Engineer: The target is the peptide methionine sulfoxide reductase MsrB from Pseudomonadota: MHTKTPTKTARSDAEWRAQLTAEQYYVTRQHGTEQAFTGPNWDQKAPGLYRCVCCRQALFRSETKFESGTGWPSFCQPVAPETVSEHKDRSFFMVRIEIRCAGCEAHLGHVFKDGPEPTGKRYCMNGTAMTFEPD

The starting binder is: QDDDDDEDDEEYREYFLEEIQKLDDRAKHYKGDQRRRLRRLLRKLRRRAERGENSASVYEEAREEIKEFVP

Modelled complex:
Amino acid sequence: MHTKTPTKTARSDAEWRAQLTAEQYYVTRQHGTEQAFTGPNWDQKAPGLYRCVCCRQALFRSETKFESGTGWPSFCQPVAPETVSEHKDRSFFMVRIEIRCAGCEAHLGHVFKDGPEPTGKRYCMNGTAMTFEPD
Amino acid sequence: QDDDDDEDDEEYREYFLEEIQKLDDRAKHYKGDQRRRLRRLLRKLRRRAERGENSASVYEEAREEIKEFVP
Repeated sequence: MHTKTPTKTARSDAEWRAQLTAEQYYVTRQHGTEQAFTGPNWDQKAPGLYRCVCCRQALFRSETKFESGTGWPSFCQPVAPETVSEHKDRSFFMVRIEIRCAGCEAHLGHVFKDGPEPTGKRYCMNGTAMTFEPD
Repeated sequence: QDDDDDEDDEEYREYFLEEIQKLDDRAKHYKGDQRRRLRRLLRKLRRRAERGENSASVYEEAREEIKEFVP
């Protein structure tokens, strides 16, 4: 892969709190969840790029975004496989796969196998964990 | 056999209540109708646990109901 190998960003908890809004910190650093249909960009349809709100790593392209009906922004794949990491999550009576930003370990959301072609995957992300840059 | 069932039921009840508490903690970050609906669901689930309704089918129903509120 080109030069897209993520660069780790290390910051103290206090530095993250100073950089992020309370909601961004809750979601990305405390593994929180935004309420469905209330976060940014769940209904965003413009062409563009979604970056990690913490470290600014490119995460998803609009071309992979689809309407899932869930109230969270959903993607069928990241910009490259190495930009995210997968972690098993057994909370809430479920076994899910947590997705974190590989650049800074920000909590982003979860991935499921009920997504559309071409990947069959649904990356169900917290919109609060990302910023949208229109093309 | 009854002792095994009682011990398994108590472990299930404790696990069930712990997971409900985690969701209750998240619910304070919700607002409006979704917060009210989530808290109502959690009260229902807690009452079922208190009545000893901790079977696998209760868990499966709970899982399906919770999916609306978490990604």

Analyst: All structures and binding changes here come from a model's predictions, not from measurement.

Engineer: The first trial swaps E68L and V70D into the binder. What happens?

Analyst: It ranks worse, and the model cannot place the binder reliably. At the start, E68 in helix 3 only grazes target A36 and W72, while V70 in the tail rests on target F92. A charge beside that ring may be costly, but either swap could be responsible.

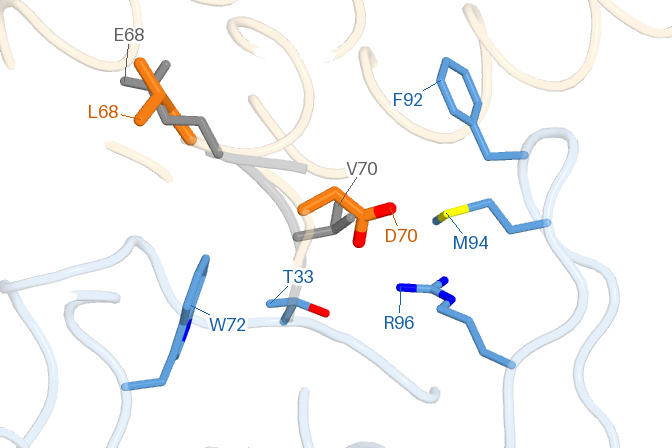
V70D and E68L near target W72 and F92, with old side chains gray, new ones orange and target residues blue. Throughout, dashed lines are the polar contacts of just the one model drawn; the text counts only contacts that most of the models share.

Engineer: What about R39E with V70L?

Analyst: This is predicted to bind better and becomes the best design so far. Binder position 39 in helix 2 has no lasting contact either way. L70 keeps the contact with target F92, and the binder's P71 backbone gains a hydrogen bond to target H110. The longer leucine may seat the tail better.

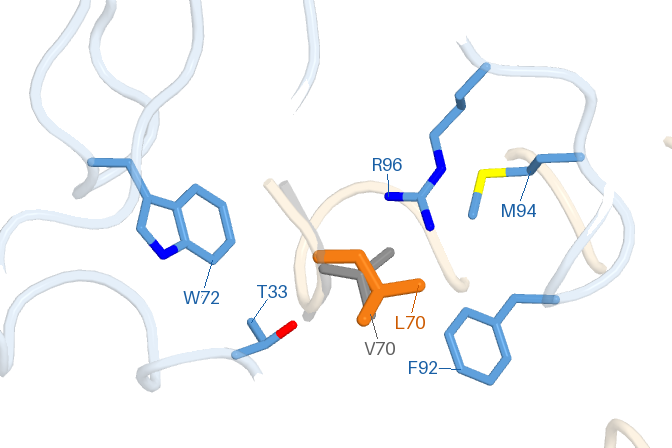
V70L near target F92 and M94.

Engineer: Next, Q1R and L70Y?

Analyst: Predicted binding is weaker. The binder's first residue stays clear of the target, but Y70 lies against target T33 instead of F92. Tyrosine may be too bulky for leucine's place.

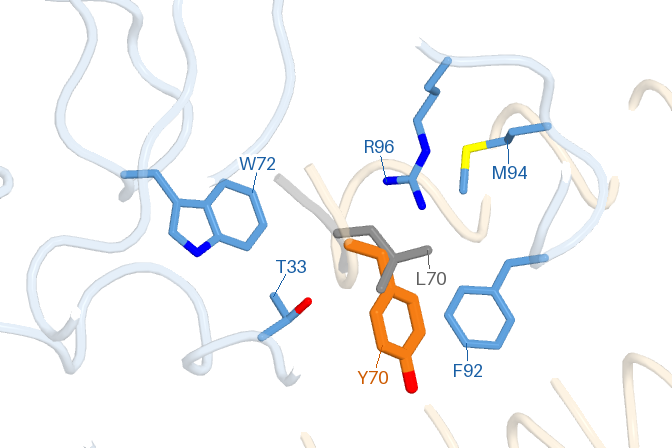
L70Y near target T33 and F92.

Engineer: How do Y15D and R63I fare?

Analyst: They rank worse. Y15 in helix 1 donates a hydrogen bond to the backbone of target R90, which aspartate cannot replace. I63 in helix 3 touches target F93 and M94 as arginine does, so the contacts point more toward position 15.

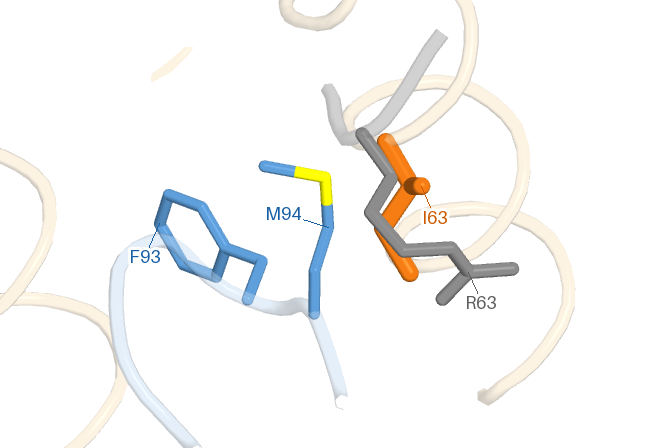
R63I beside target F93 and M94.

Engineer: And E19M with R26W?

Analyst: By the model, binding is far less likely, with no dependable placement. Both original helix 1 residues make hydrogen bonds: E19 to the backbone of target F92, and R26 to target T33 and the H31 backbone. Hydrophobic replacements probably cannot maintain that network.

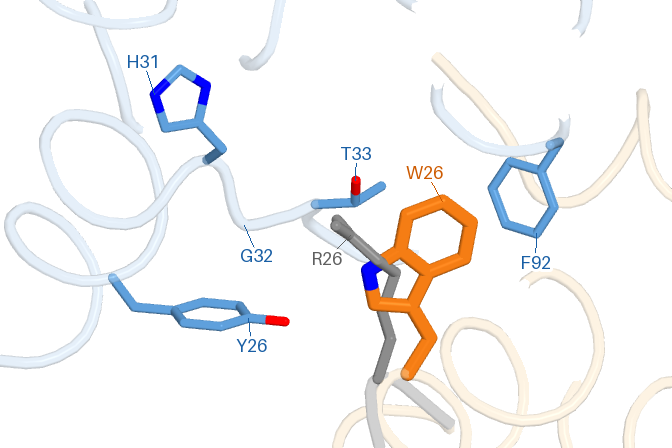
R26W near target H31, T33 and F92.

Engineer: What if L70Y comes with D2E?

Analyst: It ranks worse again. Binder position 2 makes no contact, Y70 once more trades target F92 for T33, and the tail's bond to target H110 disappears. Two losses with different remote partners implicate the tyrosine.

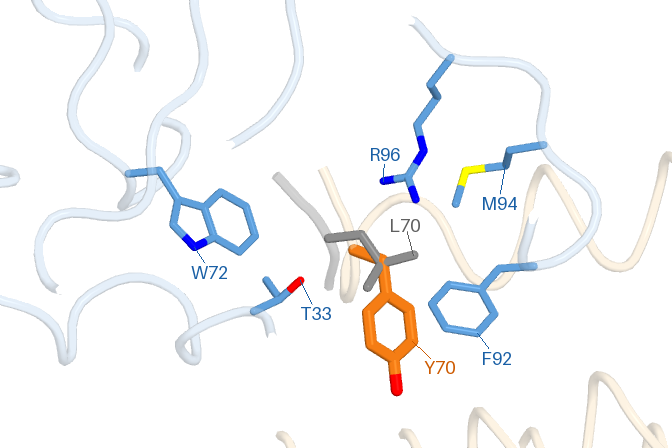
L70Y near target T33, F92 and R96.

Engineer: How about Y12D and L70V?

Analyst: The pair is predicted to bind more weakly. Position 12 in helix 1 stays off the target. V70 still touches target F92, but binder I20 loses target F93. This fits a preference for leucine, though Y12D may contribute.

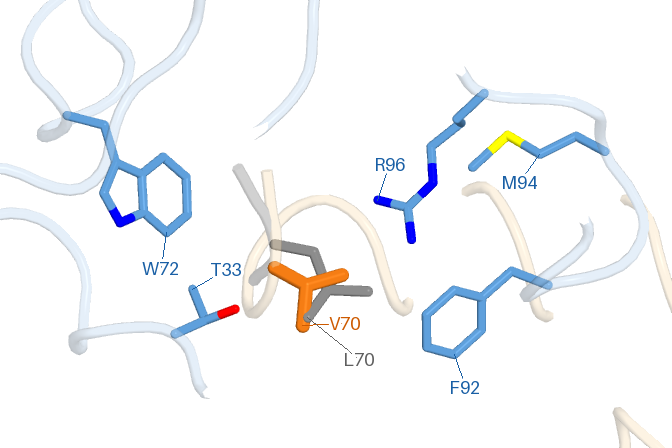
L70V near target F92 and M94.

Engineer: Then F69E and L70A?

Analyst: These rank far worse, leaving the binder's position uncertain. F69, ending helix 3, only brushes target T33 and W72, while L70 leans on target F92. Removing hydrophobic bulk from both may unseat the tail.

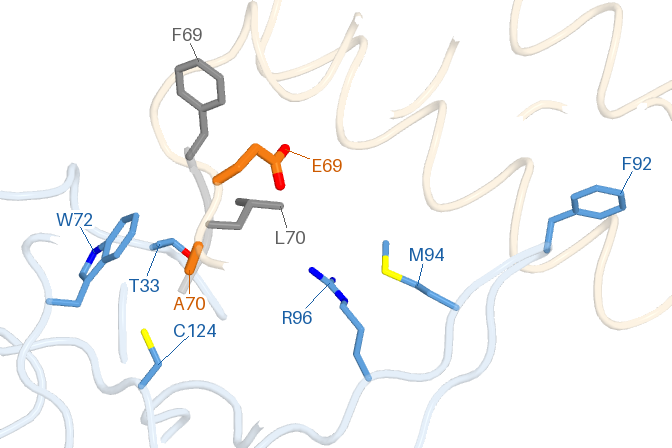
L70A and F69E near target T33, W72 and F92.

Engineer: What do F16S and Y59W do?

Analyst: They are predicted to bind more tightly, giving a new best design so far. S16 in helix 1 still touches target F93. In helix 3, W59 reaches target F92 and F93, where tyrosine has no lasting contact. Binder Y15 and S55 also gain F93, while E19 and I20 lose it. Plausibly, the small serine makes room for the broad tryptophan ring.

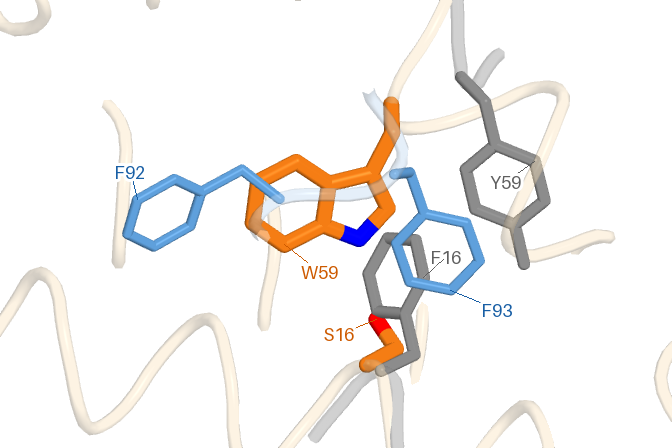
F16S and Y59W beside target F92 and F93.

Engineer: Now R26H with L70F?

Analyst: Predicted binding is much weaker, and the binder shifts. H26 hydrogen-bonds to target Y26 instead of T33. F70 keeps target F92 and gains T33, but loses leucine's contacts with M94 and R96. Either change could pull the binder out of register.

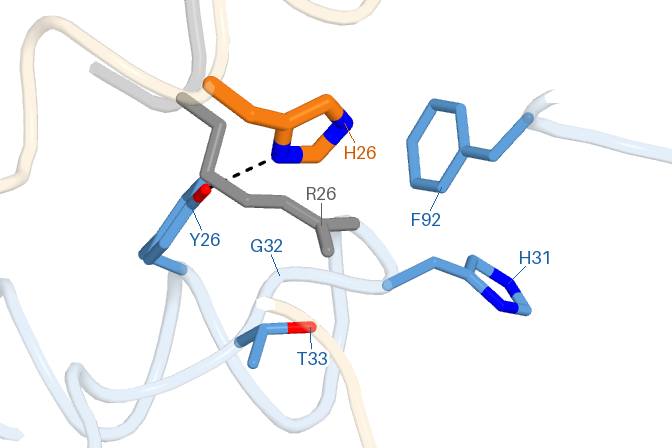
R26H near target Y26, T33 and F92.

Engineer: And D8S with Q34R?

Analyst: This ranks worse. Binder position 8 is away from the interface. In helix 2, R34 lies against target Q35 and F37 but lacks glutamine's hydrogen bond to the target A36 backbone, which may matter more than the added contact.

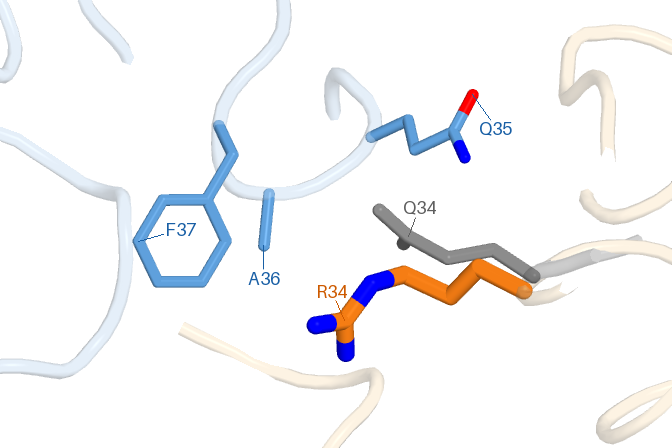
Q34R beside target Q35, A36 and F37.

Engineer: What comes of Y30F and I66L?

Analyst: Binding is more likely, by the model, and this is now the best design so far. L66 in helix 3 reaches target M94, a hydrophobic contact that isoleucine lacks. F30, in a loop, keeps target Q35 but gives up E34 and a hydrogen bond to the T33 backbone. Binder R26 regains a bond to the target H31 backbone, lost when F16S and Y59W came in, though it also nears the like-charged target R96. Neither swap can be credited alone.

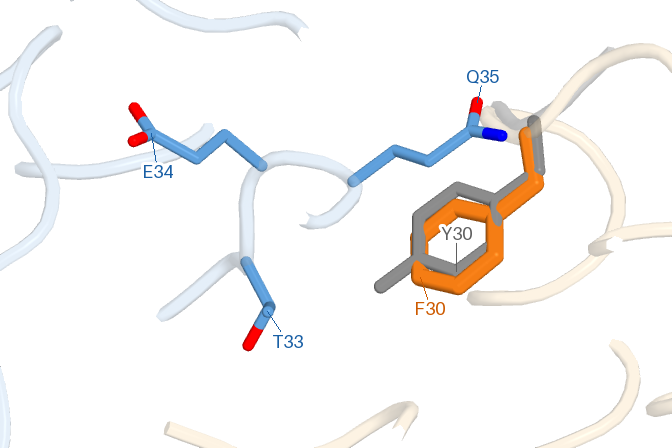
Y30F beside target T33, E34 and Q35.

Engineer: Next, D3E and D25N?

Analyst: The ranking is about the same, so neither is kept. Both helix 1 positions stay off the target before and after.

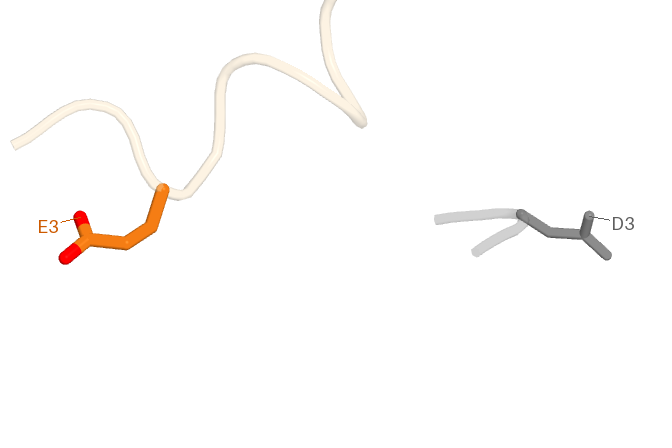
D3E, with the old binder laid onto the new pose and no target residue close enough to draw.

Engineer: What about D3Q with I20T?

Analyst: That is predicted to bind far worse, and the contacts do not explain it. Neither original residue holds the target, and T20 merely grazes target F93. Perhaps I20 supports the binder's own helix packing, which polar threonine would weaken.

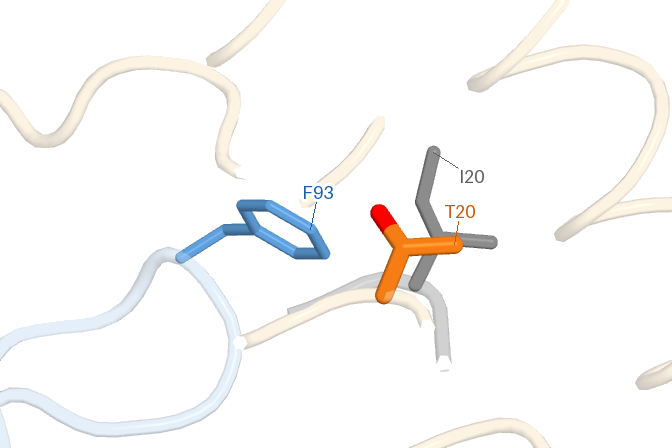
I20T near target F93.

Engineer: And D3Q with D5E?

Analyst: Predicted binding is essentially unchanged, and neither position touches the target. D3Q looks harmless here, which points to I20T in the previous trial.

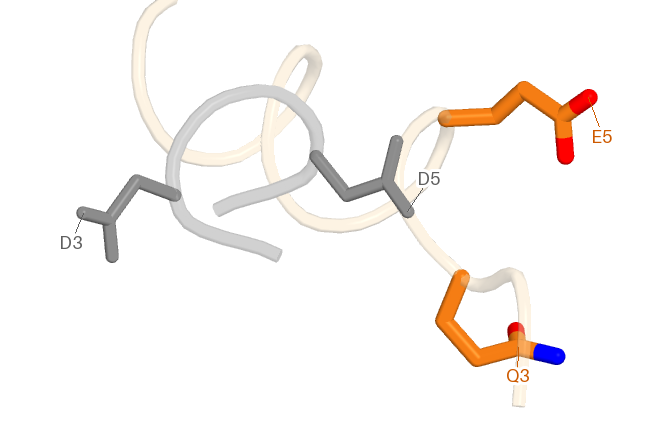
D3Q and D5E, with the old binder laid onto the new pose and no target residue close enough to draw.

Engineer: How do S16F and W59R fare?

Analyst: They rank worse. F16 touches target F93 as serine does, but R59 loses both target F92 and F93. Binder R63 and L66 pick up F93, apparently without making up for the tryptophan.

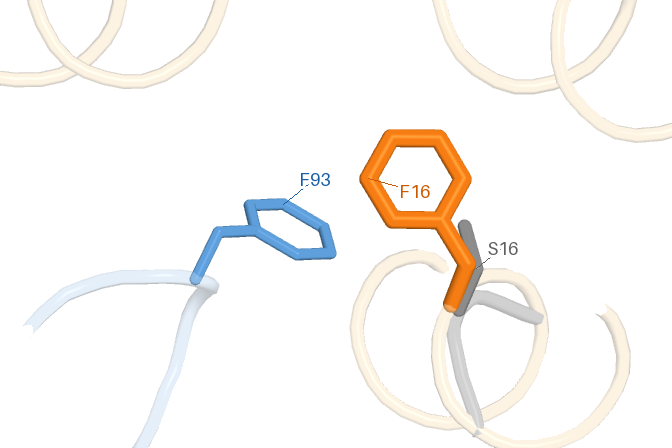
S16F beside target F93.

Engineer: Then D2E with D3Q?

Analyst: The model sees little difference. These residues at the start of helix 1 remain clear of the target.

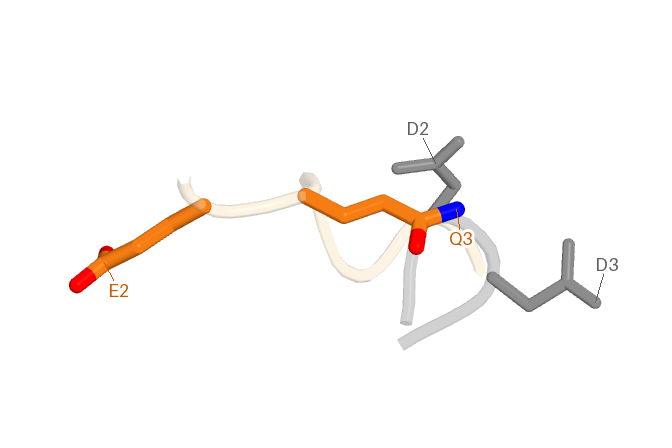
D2E and D3Q, with the old binder laid onto the new pose and no target residue close enough to draw.

Engineer: And D3Q with D4E?

Analyst: It ranks about level, again without target contacts at either position. The best design so far stands.

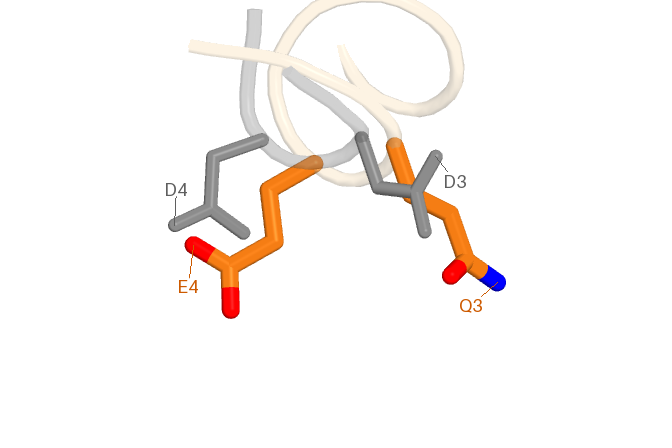
D3Q and D4E, with no target residue close enough to draw.

Engineer: What happens with R63F and P71N?

Analyst: The binder is predicted to bind much more weakly, and it shifts. F63 loses arginine's hydrogen bond to the target F93 backbone, and binder W59 and R26 lose their holds on target F92 and T33, respectively. N71 keeps proline's contacts and adds target C124 and a hydrogen bond to N126. The lost arginine or a floppier tail could outweigh those gains.

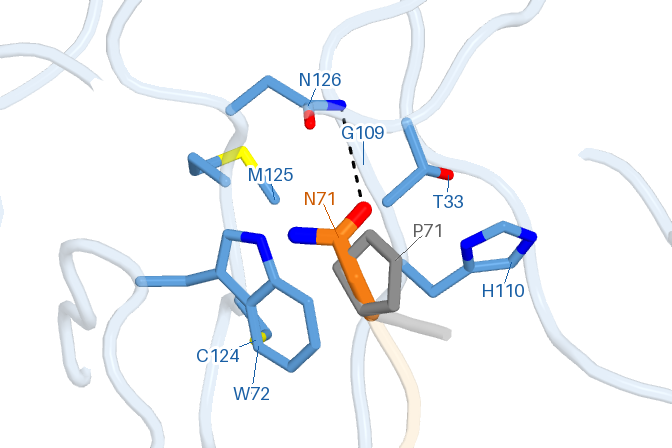
P71N among target W72, H110, C124 and N126.

Engineer: Which design is best overall?

Analyst: The one carrying F16S, Y30F, R39E, Y59W, I66L and V70L. It ranks far better than the start, with a confidently predicted interface: QDDDDDEDDEEYREYSLEEIQKLDDRAKHFKGDQRRRLERLLRKLRRRAERGENSASVWEEAREELKEFLP

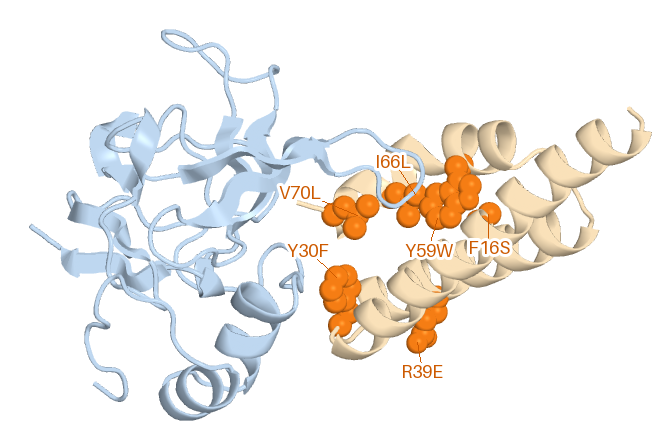
The final complex, with the target pale blue, the binder pale orange and side chains that differ from the start as orange spheres.

Engineer: So what does this target want from a binder?

Analyst: The predictions favor hydrophobic cover for the target loop bearing F92, F93 and M94. The binder supplies a broad aromatic at 59, paired with a small residue at 16, and leucines at 66 and 70, with Y15, K22 and L23 alongside.

Around that patch, they favor side chains that hydrogen-bond to the target backbone: binder E19 to F92, R63 to F93, R26 to H31 and Q34 to A36. Binder F30 rests on target Q35, and P71 sits against target T33 and W72, with backbone bonds to R96 and H110.

Avoid replacing those polar anchors, putting aromatic, charged or smaller residues at 70, or making I20 polar, although paired swaps leave individual blame uncertain. Mild swaps at the binder's acidic N-terminus make little predicted difference.